The target is a PorT family protein from Muribaculaceae, or possibly one domain of it. Its binding site spans strands and loops, with patches of hydrophobic side chains bordered by several aspartates.

Target sequence: MKRLLFLALAITAVALQGFCQDTENWYYETNTSGQEVPRKFLGIRANLDITAPGDATADGIGIELFEPGAGFSAGLVYNTPLGRKFYFEPGLYLYYQTMGCNKDFLYDVESASVRQFGVRIPLQVGMRFKTRTGFFSISTGPGINIGLSGKLHAEESGQSVNVDVYKDDLNRFDINWNFGCAIHFKQWMIGLNGNMGILNMLKDIDEVKWHQNFITIGFGYNFAI

Starting binder, a nanobody (VHH): EVQLVESGGGLVQPGRSLTLSCAASGFNFSNAFMGWYRQAPGKQRELVAAIAKGRTNYADSVKGRFTISRDNAKNSIYLQMNSLRPEDTALYYCALIGLRPTPPSGLLKTYWGQGTQVTVSS

Computed backbone of the complex, before any changes:
Amino acid sequence: MKRLLFLALAITAVALQGFCQDTENWYYETNTSGQEVPRKFLGIRANLDITAPGDATADGIGIELFEPGAGFSAGLVYNTPLGRKFYFEPGLYLYYQTMGCNKDFLYDVESASVRQFGVRIPLQVGMRFKTRTGFFSISTGPGINIGLSGKLHAEESGQSVNVDVYKDDLNRFDINWNFGCAIHFKQWMIGLNGNMGILNMLKDIDEVKWHQNFITIGFGYNFAI
Amino acid sequence: EVQLVESGGGLVQPGRSLTLSCAASGFNFSNAFMGWYRQAPGKQRELVAAIAKGRTNYADSVKGRFTISRDNAKNSIYLQMNSLRPEDTALYYCALIGLRPTPPSGLLKTYWGQGTQVTVSS
Repeated sequence: MKRLLFLALAITAVALQGFCQDTENWYYETNTSGQEVPRKFLGIRANLDITAPGDATADGIGIELFEPGAGFSAGLVYNTPLGRKFYFEPGLYLYYQTMGCNKDFLYDVESASVRQFGVRIPLQVGMRFKTRTGFFSISTGPGINIGLSGKLHAEESGQSVNVDVYKDDLNRFDINWNFGCAIHFKQWMIGLNGNMGILNMLKDIDEVKWHQNFITIGFGYNFAI
Repeated sequence: EVQLVESGGGLVQPGRSLTLSCAASGFNFSNAFMGWYRQAPGKQRELVAAIAKGRTNYADSVKGRFTISRDNAKNSIYLQMNSLRPEDTALYYCALIGLRPTPPSGLLKTYWGQGTQVTVSS
């Protein structure tokens, strides 16, 4: 009787100690030297995207060939510490996005929009600012964008047509530069990124240069590795 | 259906002036992105002047001497060329840049006129 009671109390005490230790700040752990160090983690991400096409620069004149649109993306990130405050966070996303065509520059069609599907590979570095239950971060870095499918949807006189934009008109490959901030709390994440396209996305038209930009509002959940 | 017809070229002496015009049809002219380009023999075609809405730009070699303008009532753009130099000798083209989807692919297209010759010589 008494031995079972002591065993039950000992098991309960160990369980309570383990539970308390697991709840402080999930993103930090104590190493064998007693130092608090940042934890690496894997995260899933889902984003709402705002396409913010820059002006097409035609011979030094900015014109609005395209209009803002919307998209979404989902993917994985791997966050690995670089020392105590810095980190590297490569990611891999699939995206779908749209943008409108400005009617002032549409000739012979009533309306048009561009619809794109592809892959994004951000390679950002950032800084963690520890909070009570997580961290706030700022980050910057390059990213790779690869267009897999792109269609121009155009309407004329009640008929519609879809044309491939990657065949002759748009480059599939882009490099972008990203700036972002995020808050991580418990195992959740909310973040904001601005992304600026670096490469000219227009093929075979030497007179016009255009860059794809976008803003992401990200949500995520993180897992220990 | 887009048509661009240049006129006003010719032979002029250095230091004189010339006005080129481009009559346009087959599209909504008012806000169209248009410009003047030139190609000298054996050289690449280069921008001279461009106009979109209320914005203009000029090549460095013609700034202060050339002026592009638009007349929506006549569906025309103009290039006023002052203080002409022998280096300005070229075939001058009117251009329109726009979005024209064309199956099986197509997004952007440049429409060119046939050009008008400008020769600056003593």

Numbering runs sequentially along each chain, without an antibody scheme. All structures, and all verdicts on whether binding rises, falls or holds, are computed rather than measured. Each step is compared with the baseline, the best design up to that point.

Is the S105T version a better binder than the baseline?

No, they are predicted to be on par. In CDR3, the binder's S105 lies against target K167 and D168 and hydrogen-bonds to D168. Threonine keeps a hydroxyl but only grazes the target, which suggests that this bond contributes little. The baseline stands.

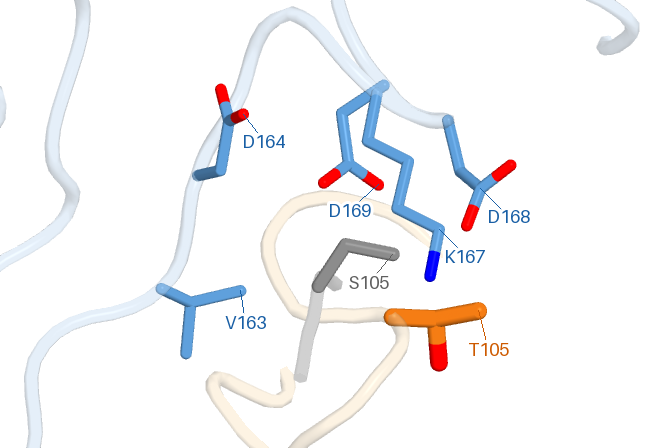
S105T near target V163, K167, D168 and D169, with the old side chain gray, the new one orange and target residues blue. In every panel, a dashed line is a polar contact in that particular model; the text follows the consensus of the predictions, so the two can differ.

What happens to binding when the binder carries K53M?

Predicted binding stays level. The CDR2 lysine only brushes target E64, whereas methionine rests on target F105. Methionine suits an aromatic neighbor, but the contact brings no evident benefit and the change is dropped.

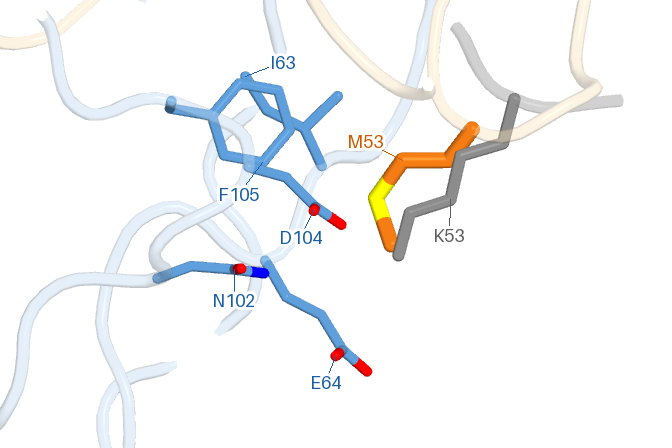
K53M beside target I63, E64, D104 and F105.

Is binding preserved in the G98A+P103R variant?

Yes, it is predicted to be essentially preserved. Both CDR3 positions remain marginal to the interface. Elsewhere, gains such as a salt bridge from binder R55 to target D55 may offset losses such as binder L96's contact with target Y107. Neither change is kept.

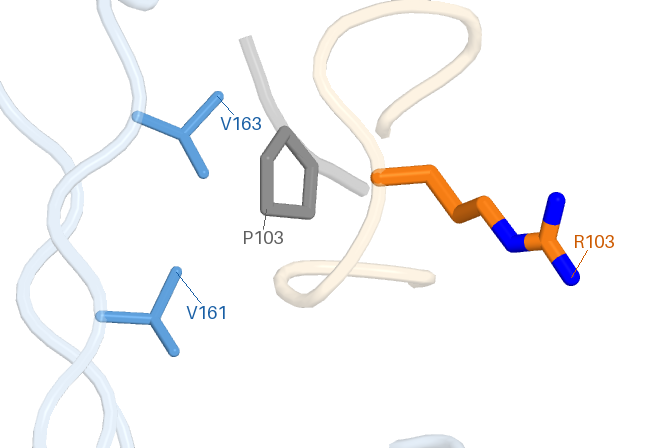
P103R near target V161 and V163.

Does S105R+L107I make a better binder?

No, the two rank about equally in the prediction. Arginine gives up the serine's hydrogen bond to target D168 and forms no salt bridge in return. Isoleucine, also in CDR3, retains target L152 and a backbone hydrogen bond to D169 but loses F66 and L170. These losses seem tolerable, and the baseline stays.

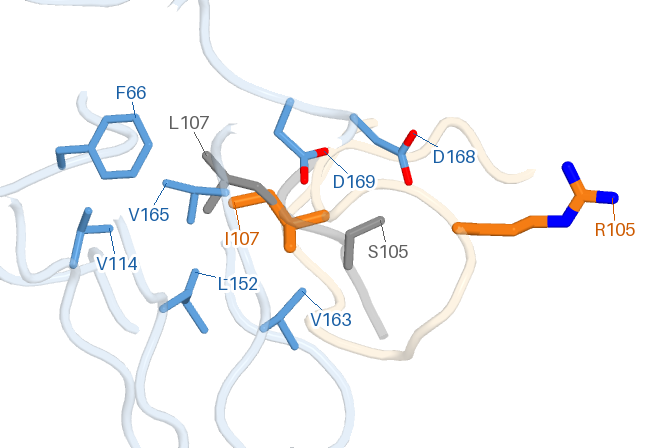
S105R and L107I among target F66, L152, D168 and D169.

What does R100Y+S105G do to binding?

Binding is expected to hold steady. Position 100 in CDR3 trades a salt bridge with target D108 for simple packing, and glycine sheds the serine's contacts. Binder I97 gains a backbone hydrogen bond to target Y107. The salt bridge looks dispensable, though the pair is not adopted.

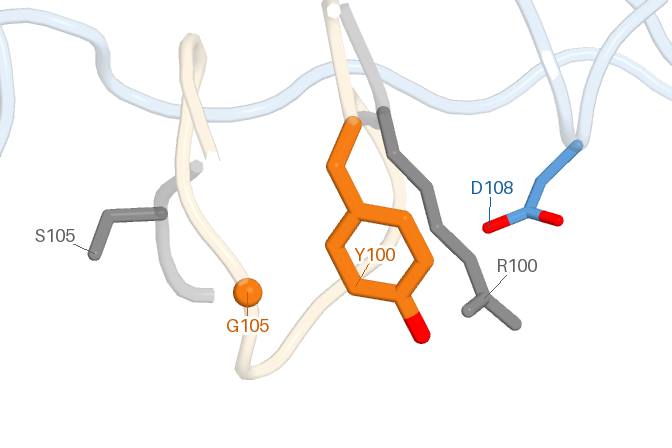
R100Y and S105G with target D108, the old binder laid onto the new pose.

Is binding preserved with F33Y+L107Y?

It is predicted to be preserved and improved, and this becomes the baseline. In CDR1, Y33 keeps the phenylalanine's contacts with target I63 and F105 but loses A58. The binder's new Y107 loses the leucine's packing, retaining only the backbone bond to target D169.

The benefit may lie in new hydrogen bonds nearby, from the backbone of binder L108 to target D169 and from binder T110 to target E207. Neither tyrosine can be credited alone.

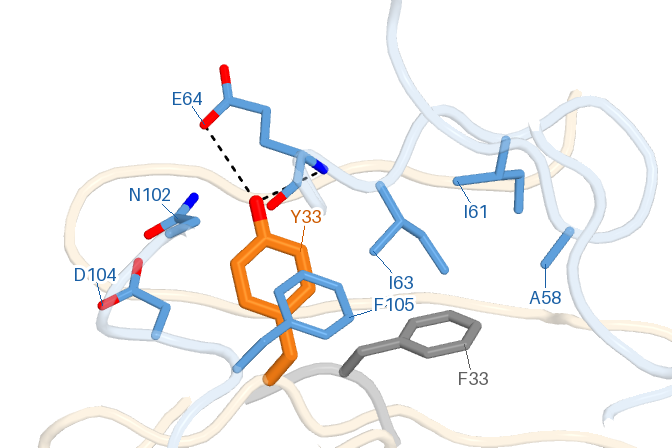
F33Y beside target A58, I63 and F105.

Is the L99R+P104L version better than the baseline?

No, it is a poorer binder in the prediction and is discarded. In the baseline's CDR3, L99 nestles against target L106 and L152 and pairs its backbone with F105, while binder P104 pairs with the backbone of target D164. The variant cannot be placed reliably, so its contacts are unknown. A charge in the leucine's hydrophobic niche is a plausible cause, but losing the proline may matter too.

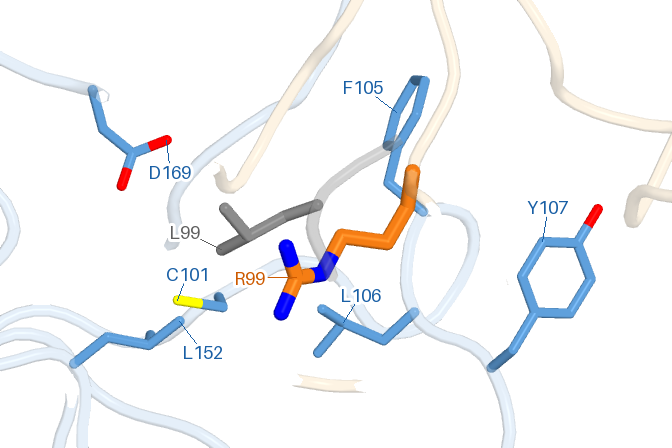
L99R with target C101, F105, L106 and L152.

What happens when the binder carries K53G+K109Y?

Predicted binding improves, and both changes carry forward. Their own contacts do not explain it: glycine has no stable partner, and position 109 in CDR3 only skims target I205 with either side chain. The effect may be indirect, since binder Y33 and framework Y37 both gain hydrogen bonds to target D59, whose carboxylate suits their hydroxyls.

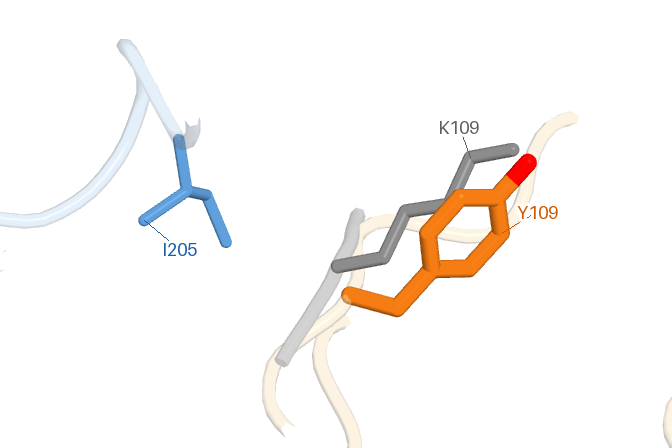
K109Y next to target I205.

Does binding hold up in the P101V+Y107I variant?

Yes, and it is predicted to improve, giving a new baseline. In CDR3, valine keeps the proline's contacts with target V109 and L152 and adds a backbone hydrogen bond to D108, plausibly because it has the amide hydrogen that proline lacks.

The binder's Y107 has by now settled against target F66, L152 and V165. Isoleucine occupies much the same hydrophobic patch, exchanging L152 for L170. Either change could be responsible.

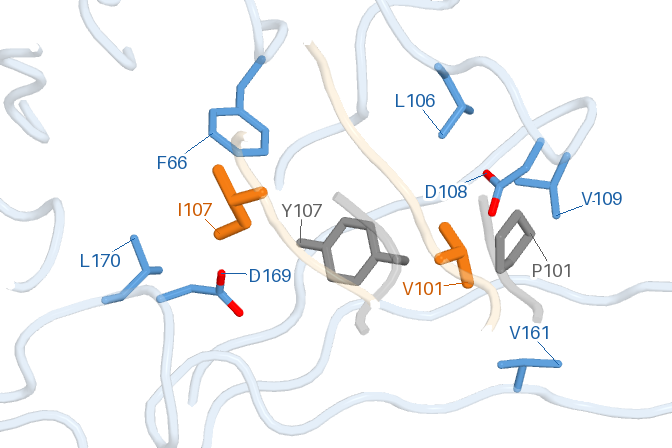
P101V and Y107I with target F66, D108, V109 and L170, the old binder laid onto the new pose.

Is the I97R version a better binder?

Yes, it is the better one in the prediction and becomes the baseline. This CDR3 position keeps its backbone hydrogen bond to target Y107, and the long, positive side chain adds a salt bridge to target D59. Binder A50 also comes to rest against that aspartate. As a lone change, I97R earns the credit, most likely through charge pairing.

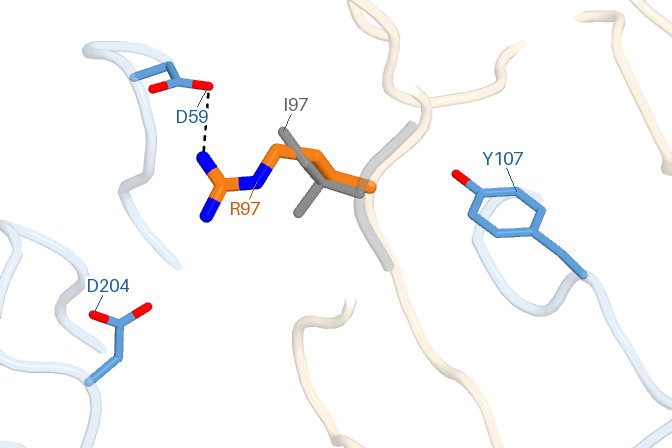
I97R with target D59, Y107 and D204.

How does binding respond to T56R?

It probably stays level, by the computed ranking. Threonine and arginine alike make only glancing contact with target I61 from CDR2. An added positive charge seems to offer little without an acidic partner, and T56 remains.

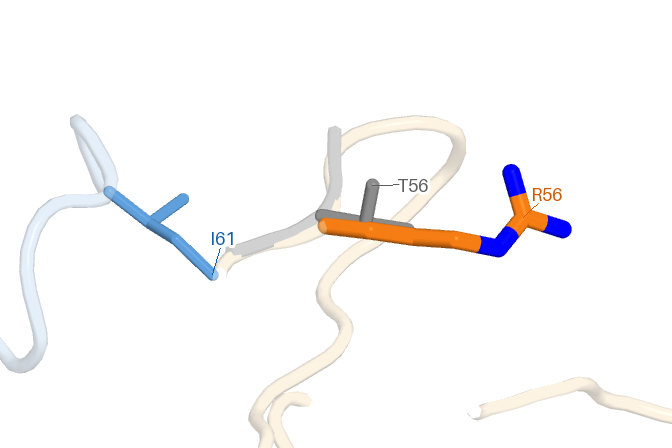
T56R near target I61.

Is binding preserved in the R97Q+L108Q variant?

No, predicted binding is greatly reduced, and the baseline stands. No trustworthy bound arrangement emerges, so only the old contacts offer clues. Neutral glutamine cannot reproduce the arginine's salt bridge to target D59, and it is a polar substitute for a CDR3 leucine that sits against target L65 and V208. Both losses may contribute.

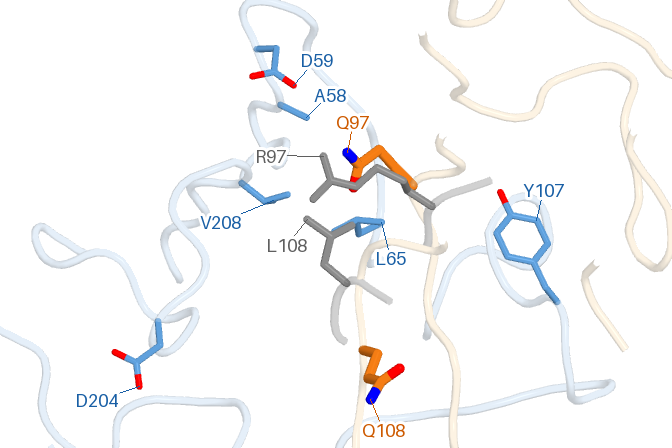
R97Q and L108Q with target D59, L65, Y107 and V208.

Does N31H+V101L give a better binder?

No, it is predicted to be far poorer and is dropped. Histidine in CDR1 lies against target D104 just as asparagine does. Leucine keeps most of the valine's contacts, reaching target V163 instead of V161, but binder L99 loses target F66, C101 and F105. Extra bulk at 101 may dislodge that part of the loop, although the histidine cannot be excluded.

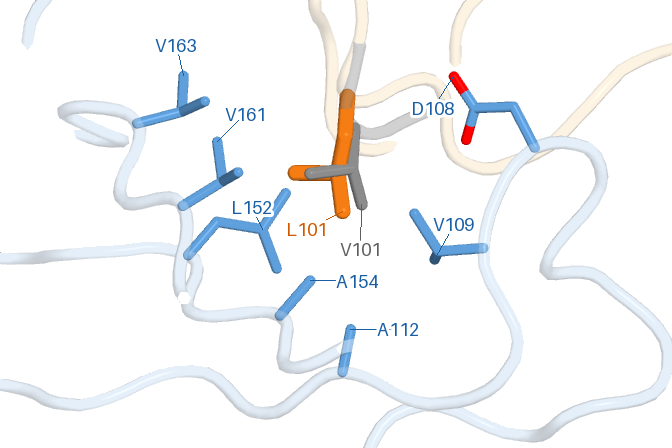
V101L among target V109, L152, A154, V161 and V163.

What happens to binding with G26S+A50Y?

It is expected to deteriorate, so neither change is kept. Serine in CDR1 loses the glycine's faint contact with target Y107. In CDR2, tyrosine takes over the alanine's place against target D59, while binder Y33 loses its packing there and Y37 its hydrogen bond. The large ring may crowd the aspartate's other partners.

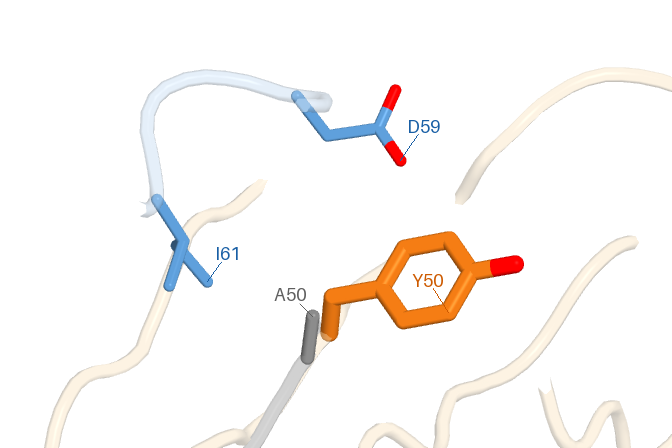
A50Y beside target D59 and I61.

Is binding preserved with T102Y?

Yes, the prediction is essentially unchanged. This CDR3 position keeps its backbone hydrogen bond to target D108 and trades the side-chain one for packing against target D108, V109 and V161. The exchange appears even, and T102 stays.

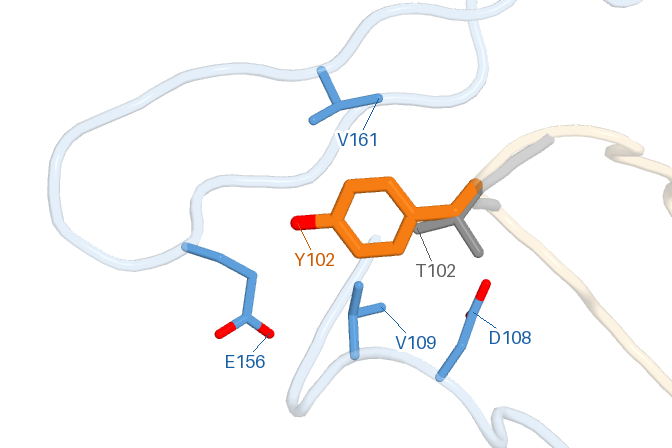
T102Y with target D108, V109 and V161.

Is the V101Y+T102N version better than the baseline?

No, its computed binding is much poorer, and it is set aside. Tyrosine still covers the valine's hydrophobic patch, but both positions lose their hydrogen bonds to target D108, and asparagine finds no lasting partner. The ring may be too large to let the backbone lie close, though the asparagine could share the blame.

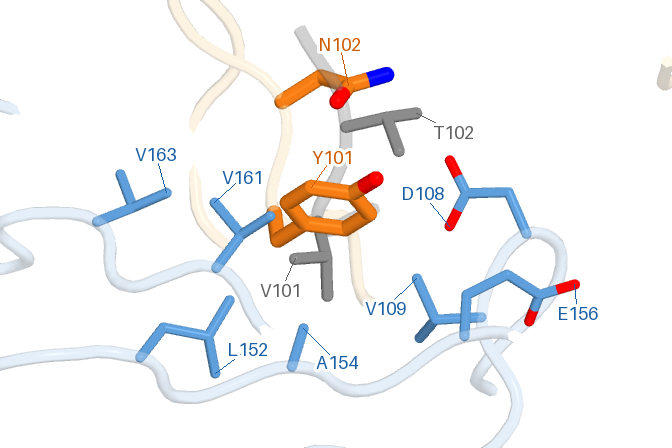
V101Y and T102N with target D108, V109, L152 and A154.

What happens when the binder carries T56I+G98A?

Predicted binding deteriorates, leaving the baseline in place. Position 56 still hardly reaches target I61. Alanine now presses on target Y107, which loses its packing with binder A32 and L96 and its hydrogen bond to the binder's Y33 backbone. The added methyl may disturb this cluster. However, G98A is tolerated alongside P103R in the starting design, so any penalty would depend on its surroundings.

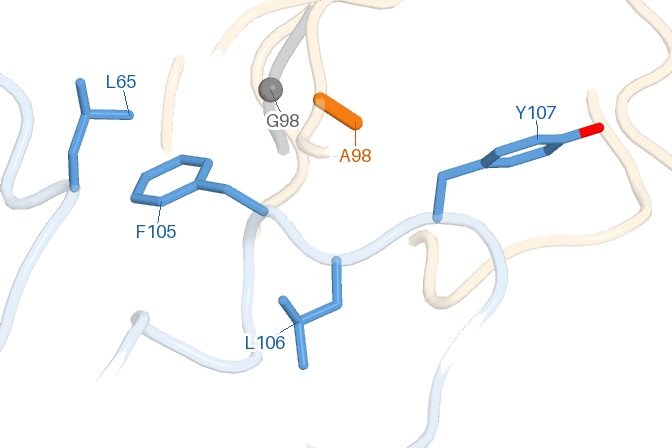
G98A near target L65, F105, L106 and Y107.

Which design ranks best overall?

The one carrying F33Y+K53G+I97R+P101V+L107I+K109Y relative to the start. It is predicted to bind far better than the starting design, and its interface is modelled with confidence.

Final sequence: EVQLVESGGGLVQPGRSLTLSCAASGFNFSNAYMGWYRQAPGKQRELVAAIAGGRTNYADSVKGRFTISRDNAKNSIYLQMNSLRPEDTALYYCALRGLRVTPPSGILYTYWGQGTQVTVSS

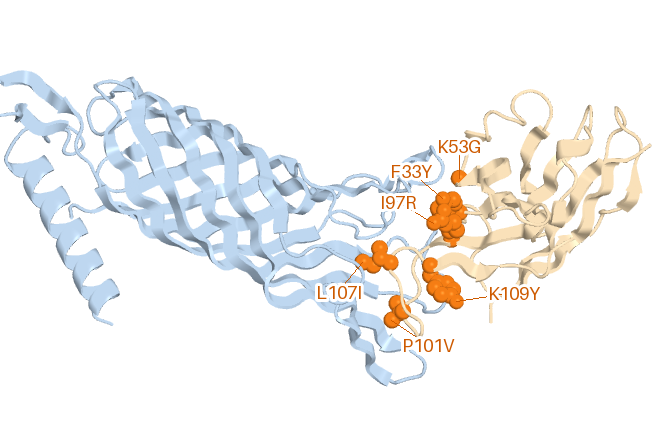
The whole final complex, with the target pale blue, the binder pale orange and side chains that differ from the start as orange spheres.

What does this target want from a binder?

The predictions favor polar partners gathered around target D59: a salt bridge from binder R97, the one benefit traced to a single change, and hydrogen bonds from binder Y33 and Y37. They also favor aliphatic side chains along CDR3. Binder L99 meets target L65, F66, F105 and L106, and binder V101 meets target V109, L152 and A154. Binder I107 covers target F66, V165 and L170, while binder L108 covers target L65 and V208. Hydrogen bonds from the CDR3 backbone to target F105, Y107, D108 and D169 hold the loop alongside these patches.

The predictions count against charged or polar replacements at binder positions 99 and 108, loss of R97, side chains larger than valine at 101, and bulk at 50 or possibly 98. Each of these warnings comes from paired changes and remains an inference. Binder positions 56, 102 and 105 tolerate at least some substitution, but adding arginine at the fringe, where it forms no salt bridge, brings no predicted gain.